Student: The target is a polymerase beta nucleotidyltransferase domain-containing protein from Chloroflexota.

Target sequence: MAEDLVTRLRQALPALLAPLPVDLAYLYGSVVTGYATPFSDVDIGVVLTTLPAPRERLGLLLDLEAWLAENCQIPNADVRILNDAPLIFRGKVVTEGVLLYARDEEVRVAFEVETRMRYFDYRPIHDQLQAAFFADLRERGV

Starting binder: MSDEARRELLRALRRFLRAAQFVAEWEEEGADAGGEEDPEDLRELLGFVGEALVEAREAYERFRRSR

Structure prediction before any mutation:
């Protein structure tokens, strides 16, 4: 089920997203974890080229969801913007989700590297050694 | 009742509810982050939600008349 959906989305999203200010899209949530039902939302996280004002963000989400319903037979898409989402959420999408679309591989790598570095810095005590390692790298690599 | 009128009503309701959800989540995240949100942004978002509510009400009236 998830692989059929991934294939369909990967085929459809480039035409939809190329003219829009969207750099990356990920599939996540119950569809990826295997707990989806026929009534489950199709959770899609997007990374925008630049983060617009909140009203413009809302308009974009609604437009994307409507387009997917009308043109991709996905009437239950739930689109979320990742640019300023809570770090734990972004980290889970990057580590557990499935990439659907990338405008540019370098943008994807930069986003995922930055998200993982911040995600590990946020985690509790068992990640302290990793944070100290990255701090040492910054001192030498600046 | 028209299938088209019913579908348009459900789409308008979904749009309104999705917009309201966005605002609720946006407010919740702002409260967690210490309230650095621009009050003008909230006004604009609530304006959007209000417009969506009007559209849903109008779709409902069209649905009622199509019976």
């Amino acid at each position: 089920m998830a692989e059929d959906l991934v294939t369909r989305l990967r085929q459809a999203l480039p035409a939809l997203l190329a003219p829009l200010p969207v750099d990356l899209a990920y599939l996540y949530g119950s569809v990826v974890t295997g707990y989806a039902t026929p009534f489950s939302d199709v959770d899609i996280g997007v990374v925008l080229t630049t983060l617009p004002a909140p009203r413009e963000r809302l308009g974009l989400l609604l437009d994307l969801e409507a387009w997917l319903a009308e043109n991709c037979q996905i009437p239950n898409a739930d689109v979320r913007i990742l640019n300023d989402a809570p770090l734990i959420f972004r980290g889970k999408v990057v580590t557990e989700g499935v990439l659907l679309y990338a405008r540019d591989e370098e943008v994807r790598v930069a986003f995922e590297v930055e998200t993982r570095m911040r995600y590990f810095d946020y985690r509790p005590i068992h990640d302290q050694l990793q944070a100290a390692f990255f701090a040492d790298l910054r001192e030498r690599g600046v | 009742m028209s299938d088209e009128a019913r579908r348009e009503l459900l789409r308008a309701l979904r749009r309104f509810l999705r917009a309201a959800q966005f605002v609720a989540e946006w407010e919740e995240e702002g409260a967690d982050a210490g309230g650095e949100e621009d009050p003008e942004d909230l006004r604009e978002l609530l304006g959007f939600v209000g417009e969506a509510l009007v559209e849903a009400r109008e779709a409902y009236e069209r649905f009622r008349r199509s019976r």

Tutor: Structures and outcomes here are all computed, with each verdict on binding drawn from a predicted interface score.

Student: What does R18Q do, in the binder's first helix?

Tutor: R18 lies against target L62 and E65, forms salt bridges with E65 and D78, and hydrogen-bonds to the V79 backbone. The design scores far below the parent, with no reliable pose. Neutral glutamine probably cannot replace a positive charge between those acids.

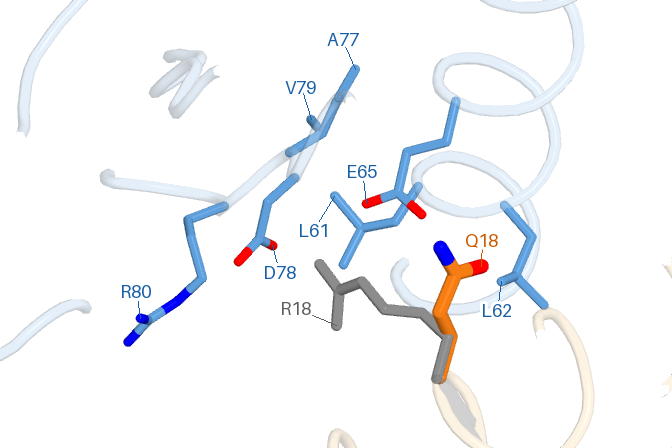
R18Q is overlaid on the parent's pose near target E65, D78 and V79, with the old side chain gray, the new one orange and target residues blue. In every panel, a dashed line is a polar contact in that particular model; the discussion ignores those that don't recur across predictions.

Student: And E44M+L45A+F48Y, in the second helix?

Tutor: E44 touches target R55, L45 meets P54 and L58, and F48 covers R55, L58 and L62. This is predicted to weaken binding greatly, and the placement becomes uncertain. Shrinking L45 may leave a hydrophobic gap, but the mutations cannot be judged separately.

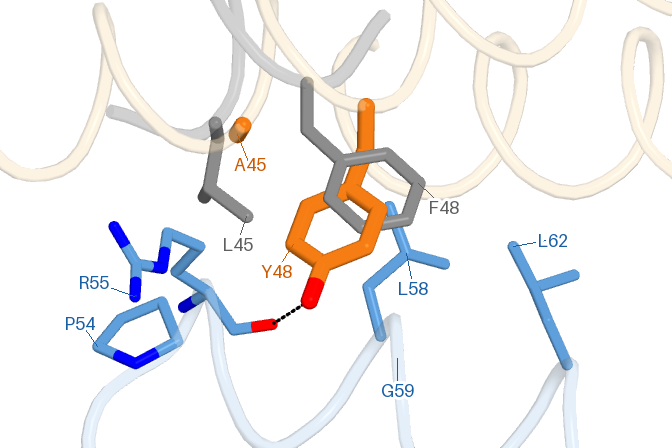
F48Y and L45A appear with target P54, R55, L58 and L62.

Student: What about R15Y+R18D+E29L+D41K?

Tutor: Besides R18's network, binder R15 rests on target L62, E29 grazes R80, and binder D41 meets P54. The design is far inferior by the score and lacks a dependable pose. Aspartate facing target E65 and D78 is a plausible cause, though the other mutations may contribute.

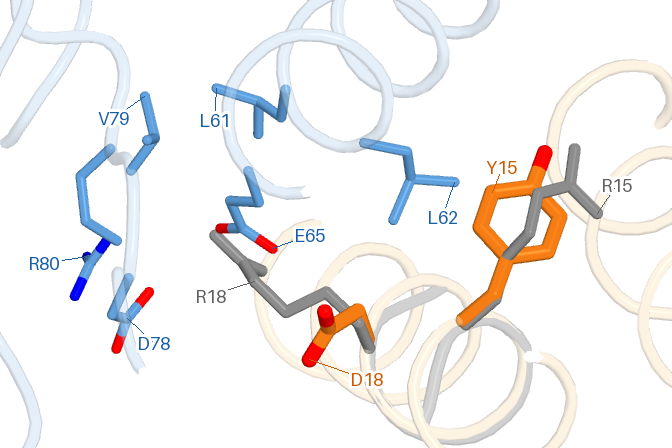
R18D and R15Y are overlaid on the parent's pose near target L62, E65 and D78.

Student: How does E44Y fare alone?

Tutor: It replaces the glutamate lying against target R55, and scores far below the parent. No trustworthy pose emerges. A bulky neutral ring may suit that positive neighbor less than an acid does.

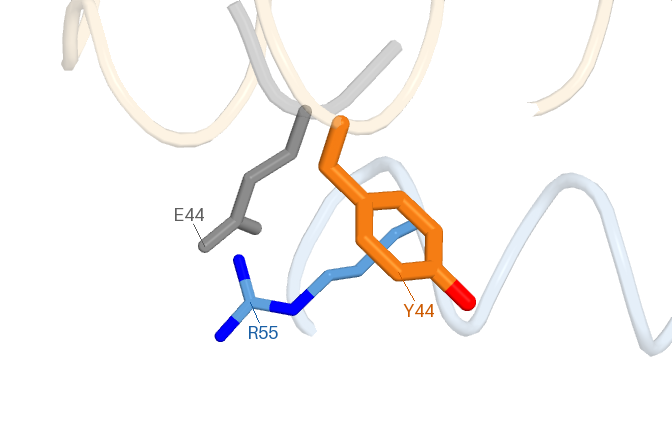
E44Y is shown beside target R55.

Student: And R18E?

Tutor: This reverses the charge that pairs with target E65 and D78. Binding is predicted to weaken sharply, again without a credible pose. Repulsion is likely, but glutamine also fared badly, so losing arginine's interactions seems enough.

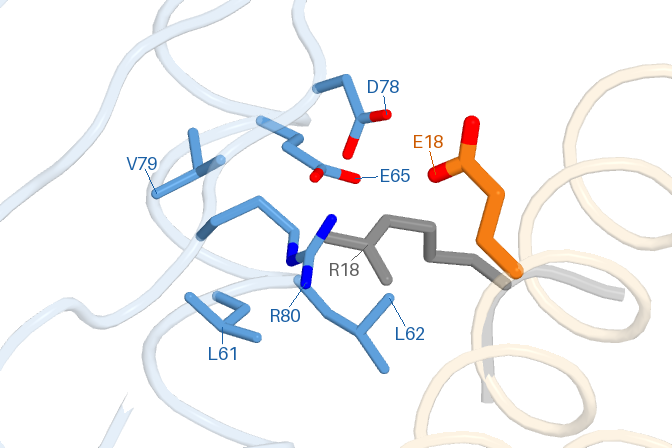
R18E is overlaid on the parent's pose near target E65, D78 and V79.

Student: What happens with E27L+E29R+A56V?

Tutor: Binder E27 and A56 have no lasting target contact, and E29 only brushes target R80. The design is superior by the score and becomes the parent. Binder R14 gains a hydrogen bond to the target A77 backbone, while L27 and V56 remain off the interface. Yet R29 sits near target R57, and R18 near R80, both like-charge pairings, so the contacts do not fully explain the gain.

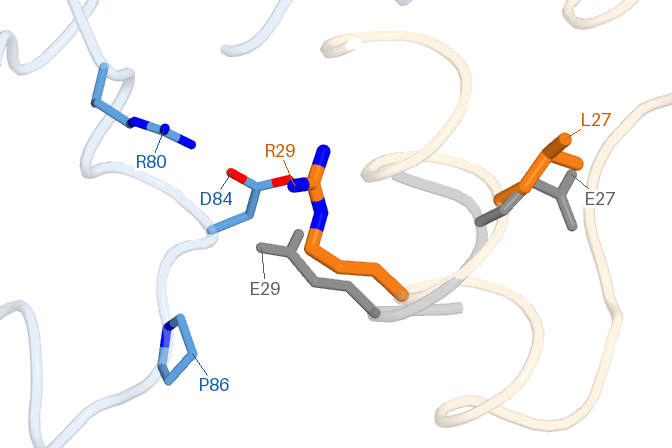
E29R and E27L appear with target R80, D84 and P86.

Student: What does R11H change?

Tutor: R11 has only a glancing contact with target E70. The design scores level with the parent, which stays. H11 skims target A66, and the contacts of binder R14 with A77, R15 with L62 and F48 with G59 disappear, suggesting these are individually dispensable.

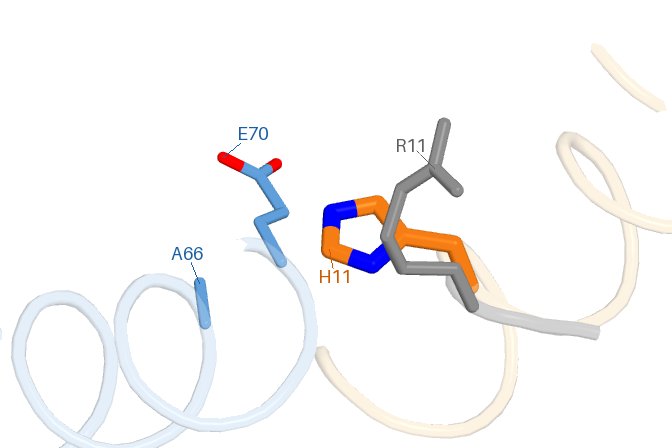
R11H is shown with target A66 and E70.

Student: And F48V?

Tutor: F48 spreads across target R55, L58, G59 and L62. The mutation is predicted to strengthen binding and is carried forward. V48 keeps only L58, while binder R18 leaves L62 and L45 leaves R55. However, R15 gains a hydrogen bond to the target L62 backbone. Perhaps the smaller side chain lets the helices settle more comfortably.

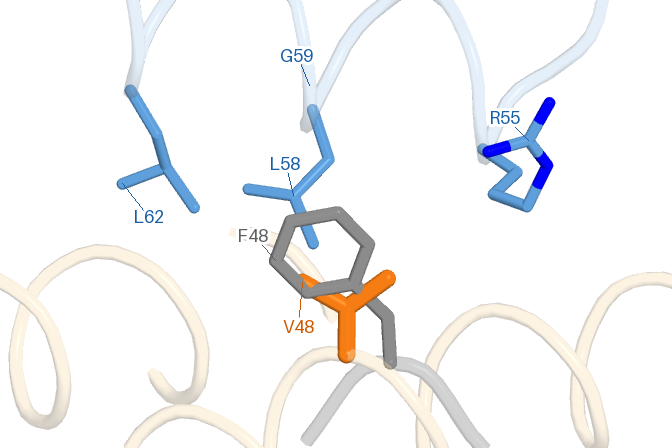
F48V is shown with target R55, L58, G59 and L62.

Student: How about Q21E+F22Y+E44R?

Tutor: Q21 brushes target R80, F22 sits against R57, L58 and L61, and E44 now has a salt bridge with R55. This scores below the parent. E21 makes no stable contact, Y22 loses R57, and R44 touches R55 without the bridge. The lost charge pairing could be responsible, as could a hydroxyl near the leucines.

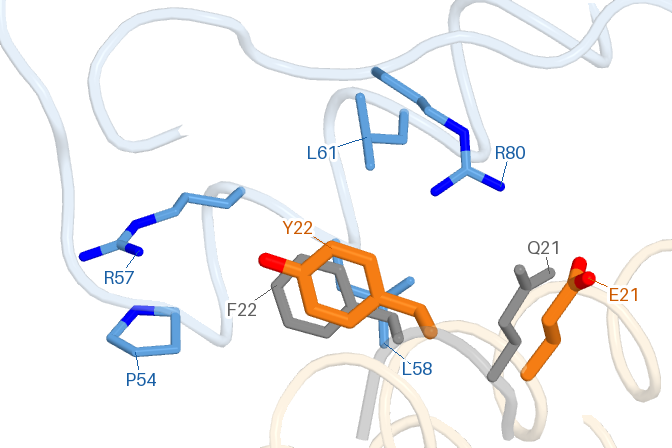
F22Y and Q21E appear with target R57, L58, L61 and R80.

Student: And Q21H+F22W+L45M?

Tutor: Q21 and F22 start as just described, and L45 touches target P54 and L58. The design is inferior by the score. H21 loses R80, although W22 adds P54 and M45 adds R55. Wider contact need not mean better fit, and crowding is one possible explanation.

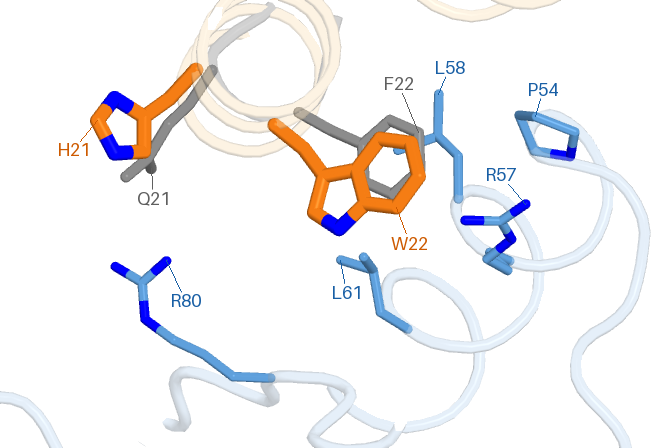
F22W and Q21H appear with target P54, R57, L58, L61 and R80.

Student: What does W26V do?

Tutor: W26, in the first helix, rests on target P54. The design scores far below the parent. V26 makes no lasting contact, and binder R29 comes near the like-charged target R57. Aromatic rings stack well on proline, and valine is probably too short to reach it.

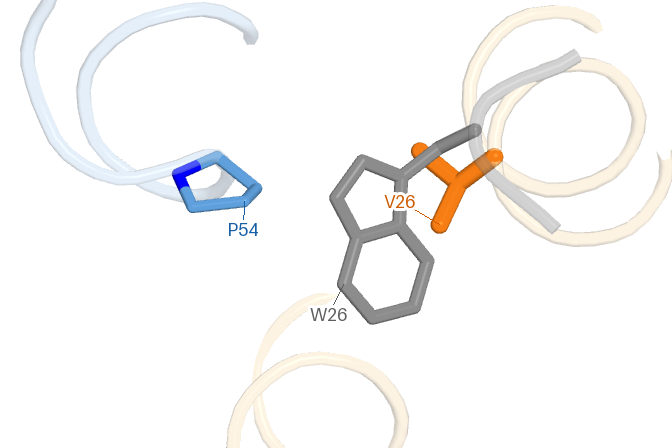
W26V is shown beside target P54.

Student: And V23T?

Tutor: V23 has no regular contact with the target. Predicted binding is essentially unchanged, so the parent stays. T23 also stays clear, which may be why a similarly sized polar residue is tolerated.

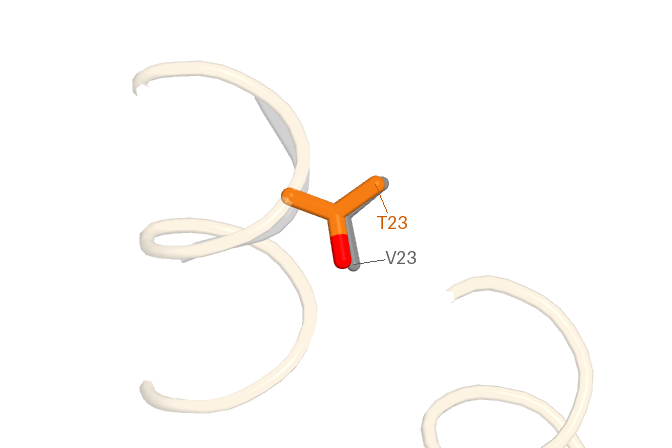
V23T is shown with no target residue close enough to draw.

Student: What about M1S+R14H+A20V+V23T?

Tutor: Of these, only R14 engages the target, forming a salt bridge with the target's D41, touching N76 and hydrogen-bonding to the A77 backbone. The design scores above the parent and replaces it. H14 keeps just the hydrogen bond, T23 grazes target L58, and binder R11 now rests on A69. S1 and V20 remain off the interface. V23T alone was neutral, and no single mutation can take the credit.

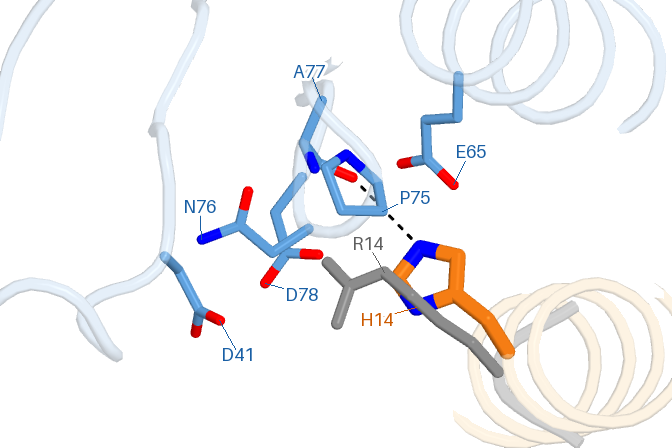
R14H is shown with target D41, N76 and A77.

Student: How does W26F+E36D+R67Q compare?

Tutor: W26 lies on target P54, while binder loop residues E36 and R67 make no lasting contact. It is about equal by the score and is not kept. F26 still covers P54, binder H14 gains a hydrogen bond to target E65, and R11 leaves A69. Given the valine result, an aromatic ring seems to be what matters at 26.

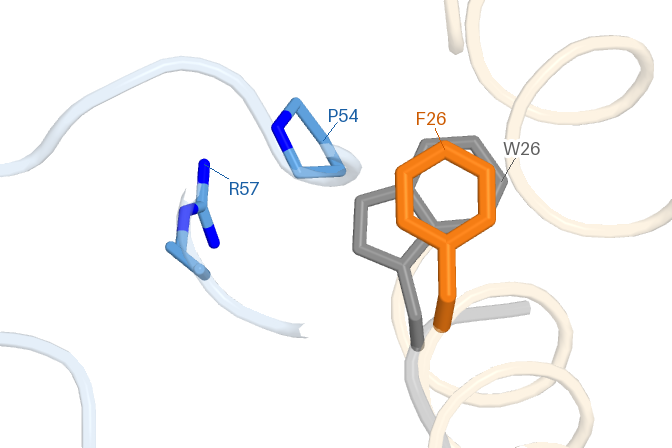
W26F is shown with target P54 and R57.

Student: And A19M+E44S+V48E?

Tutor: A19 touches target L58, E44 touches R55, and V48 now touches both. This is predicted to weaken binding considerably. M19 extends to L62, which R18 also regains, while S44 hardly reaches R55 and E48 trades L58 for a salt bridge with R55. Binder R11 leaves target A69, and H14 and R15 lose their hydrogen bonds to the target backbone. Bulk at 19 or charge beside L58 may shift the binder.

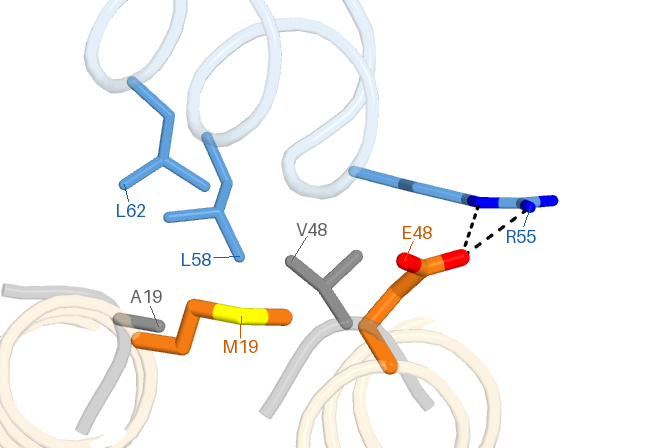
V48E and A19M appear with target R55, L58 and L62.

Student: What comes of G35D+A52L+R67Q?

Tutor: Neither the loop residues G35 and R67 nor A52 in the second helix holds a target contact. The design scores about the same as the parent and is set aside. L52 just reaches target L62 and binder R11 leaves A69, both apparently minor changes.

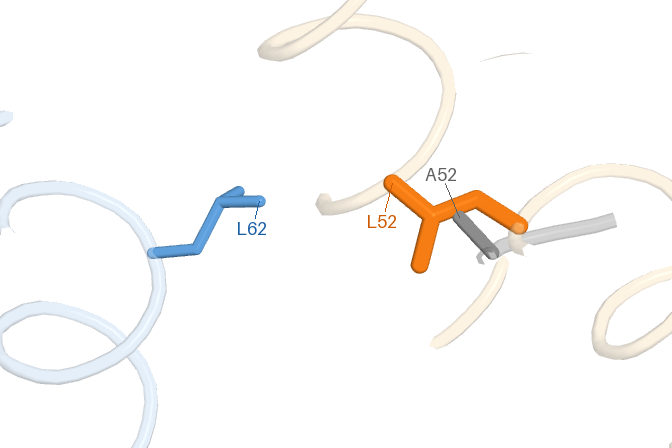
A52L is shown beside target L62.

Student: Which design is best overall?

Tutor: The one carrying E27L+E29R+A56V, then F48V, then M1S+R14H+A20V+V23T. It scores far above the start, with a confidently predicted interface.

Final binder: SSDEARRELLRALHRFLRAVQFTAEWLERGADAGGEEDPEDLRELLGVVGEALVEVREAYERFRRSR

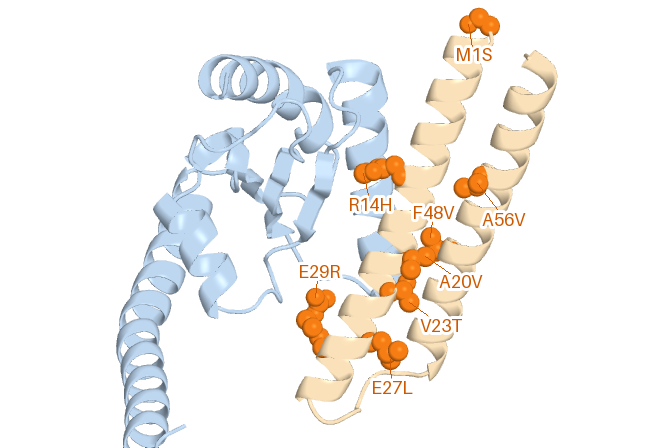
The final complex shows the target in pale blue, the binder in pale orange and side chains differing from the start as orange spheres.

Student: So what does this target want from a binder?

Tutor: The predictions favor arginine at binder position 18, pairing with target E65 and D78 and bonding to the V79 backbone. They also favor nonpolar cover for target P54, L58 and L61: an aromatic ring at 26, a compact hydrophobic residue at 48, and probably the existing A19, F22 and L45, which were only changed in combinations.

Around that core, the modelled interface keeps binder E44 beside target R55. Binder H14 and R15 hydrogen-bond to the target backbone, and E25 and R29 form salt bridges with target R80 and D84, though none of these bonds is shown to be essential.

The predictions argue against glutamine or an acid at 18, valine at 26 and tyrosine at 44. They also caution against adding bulk to the core simply to touch more of the target.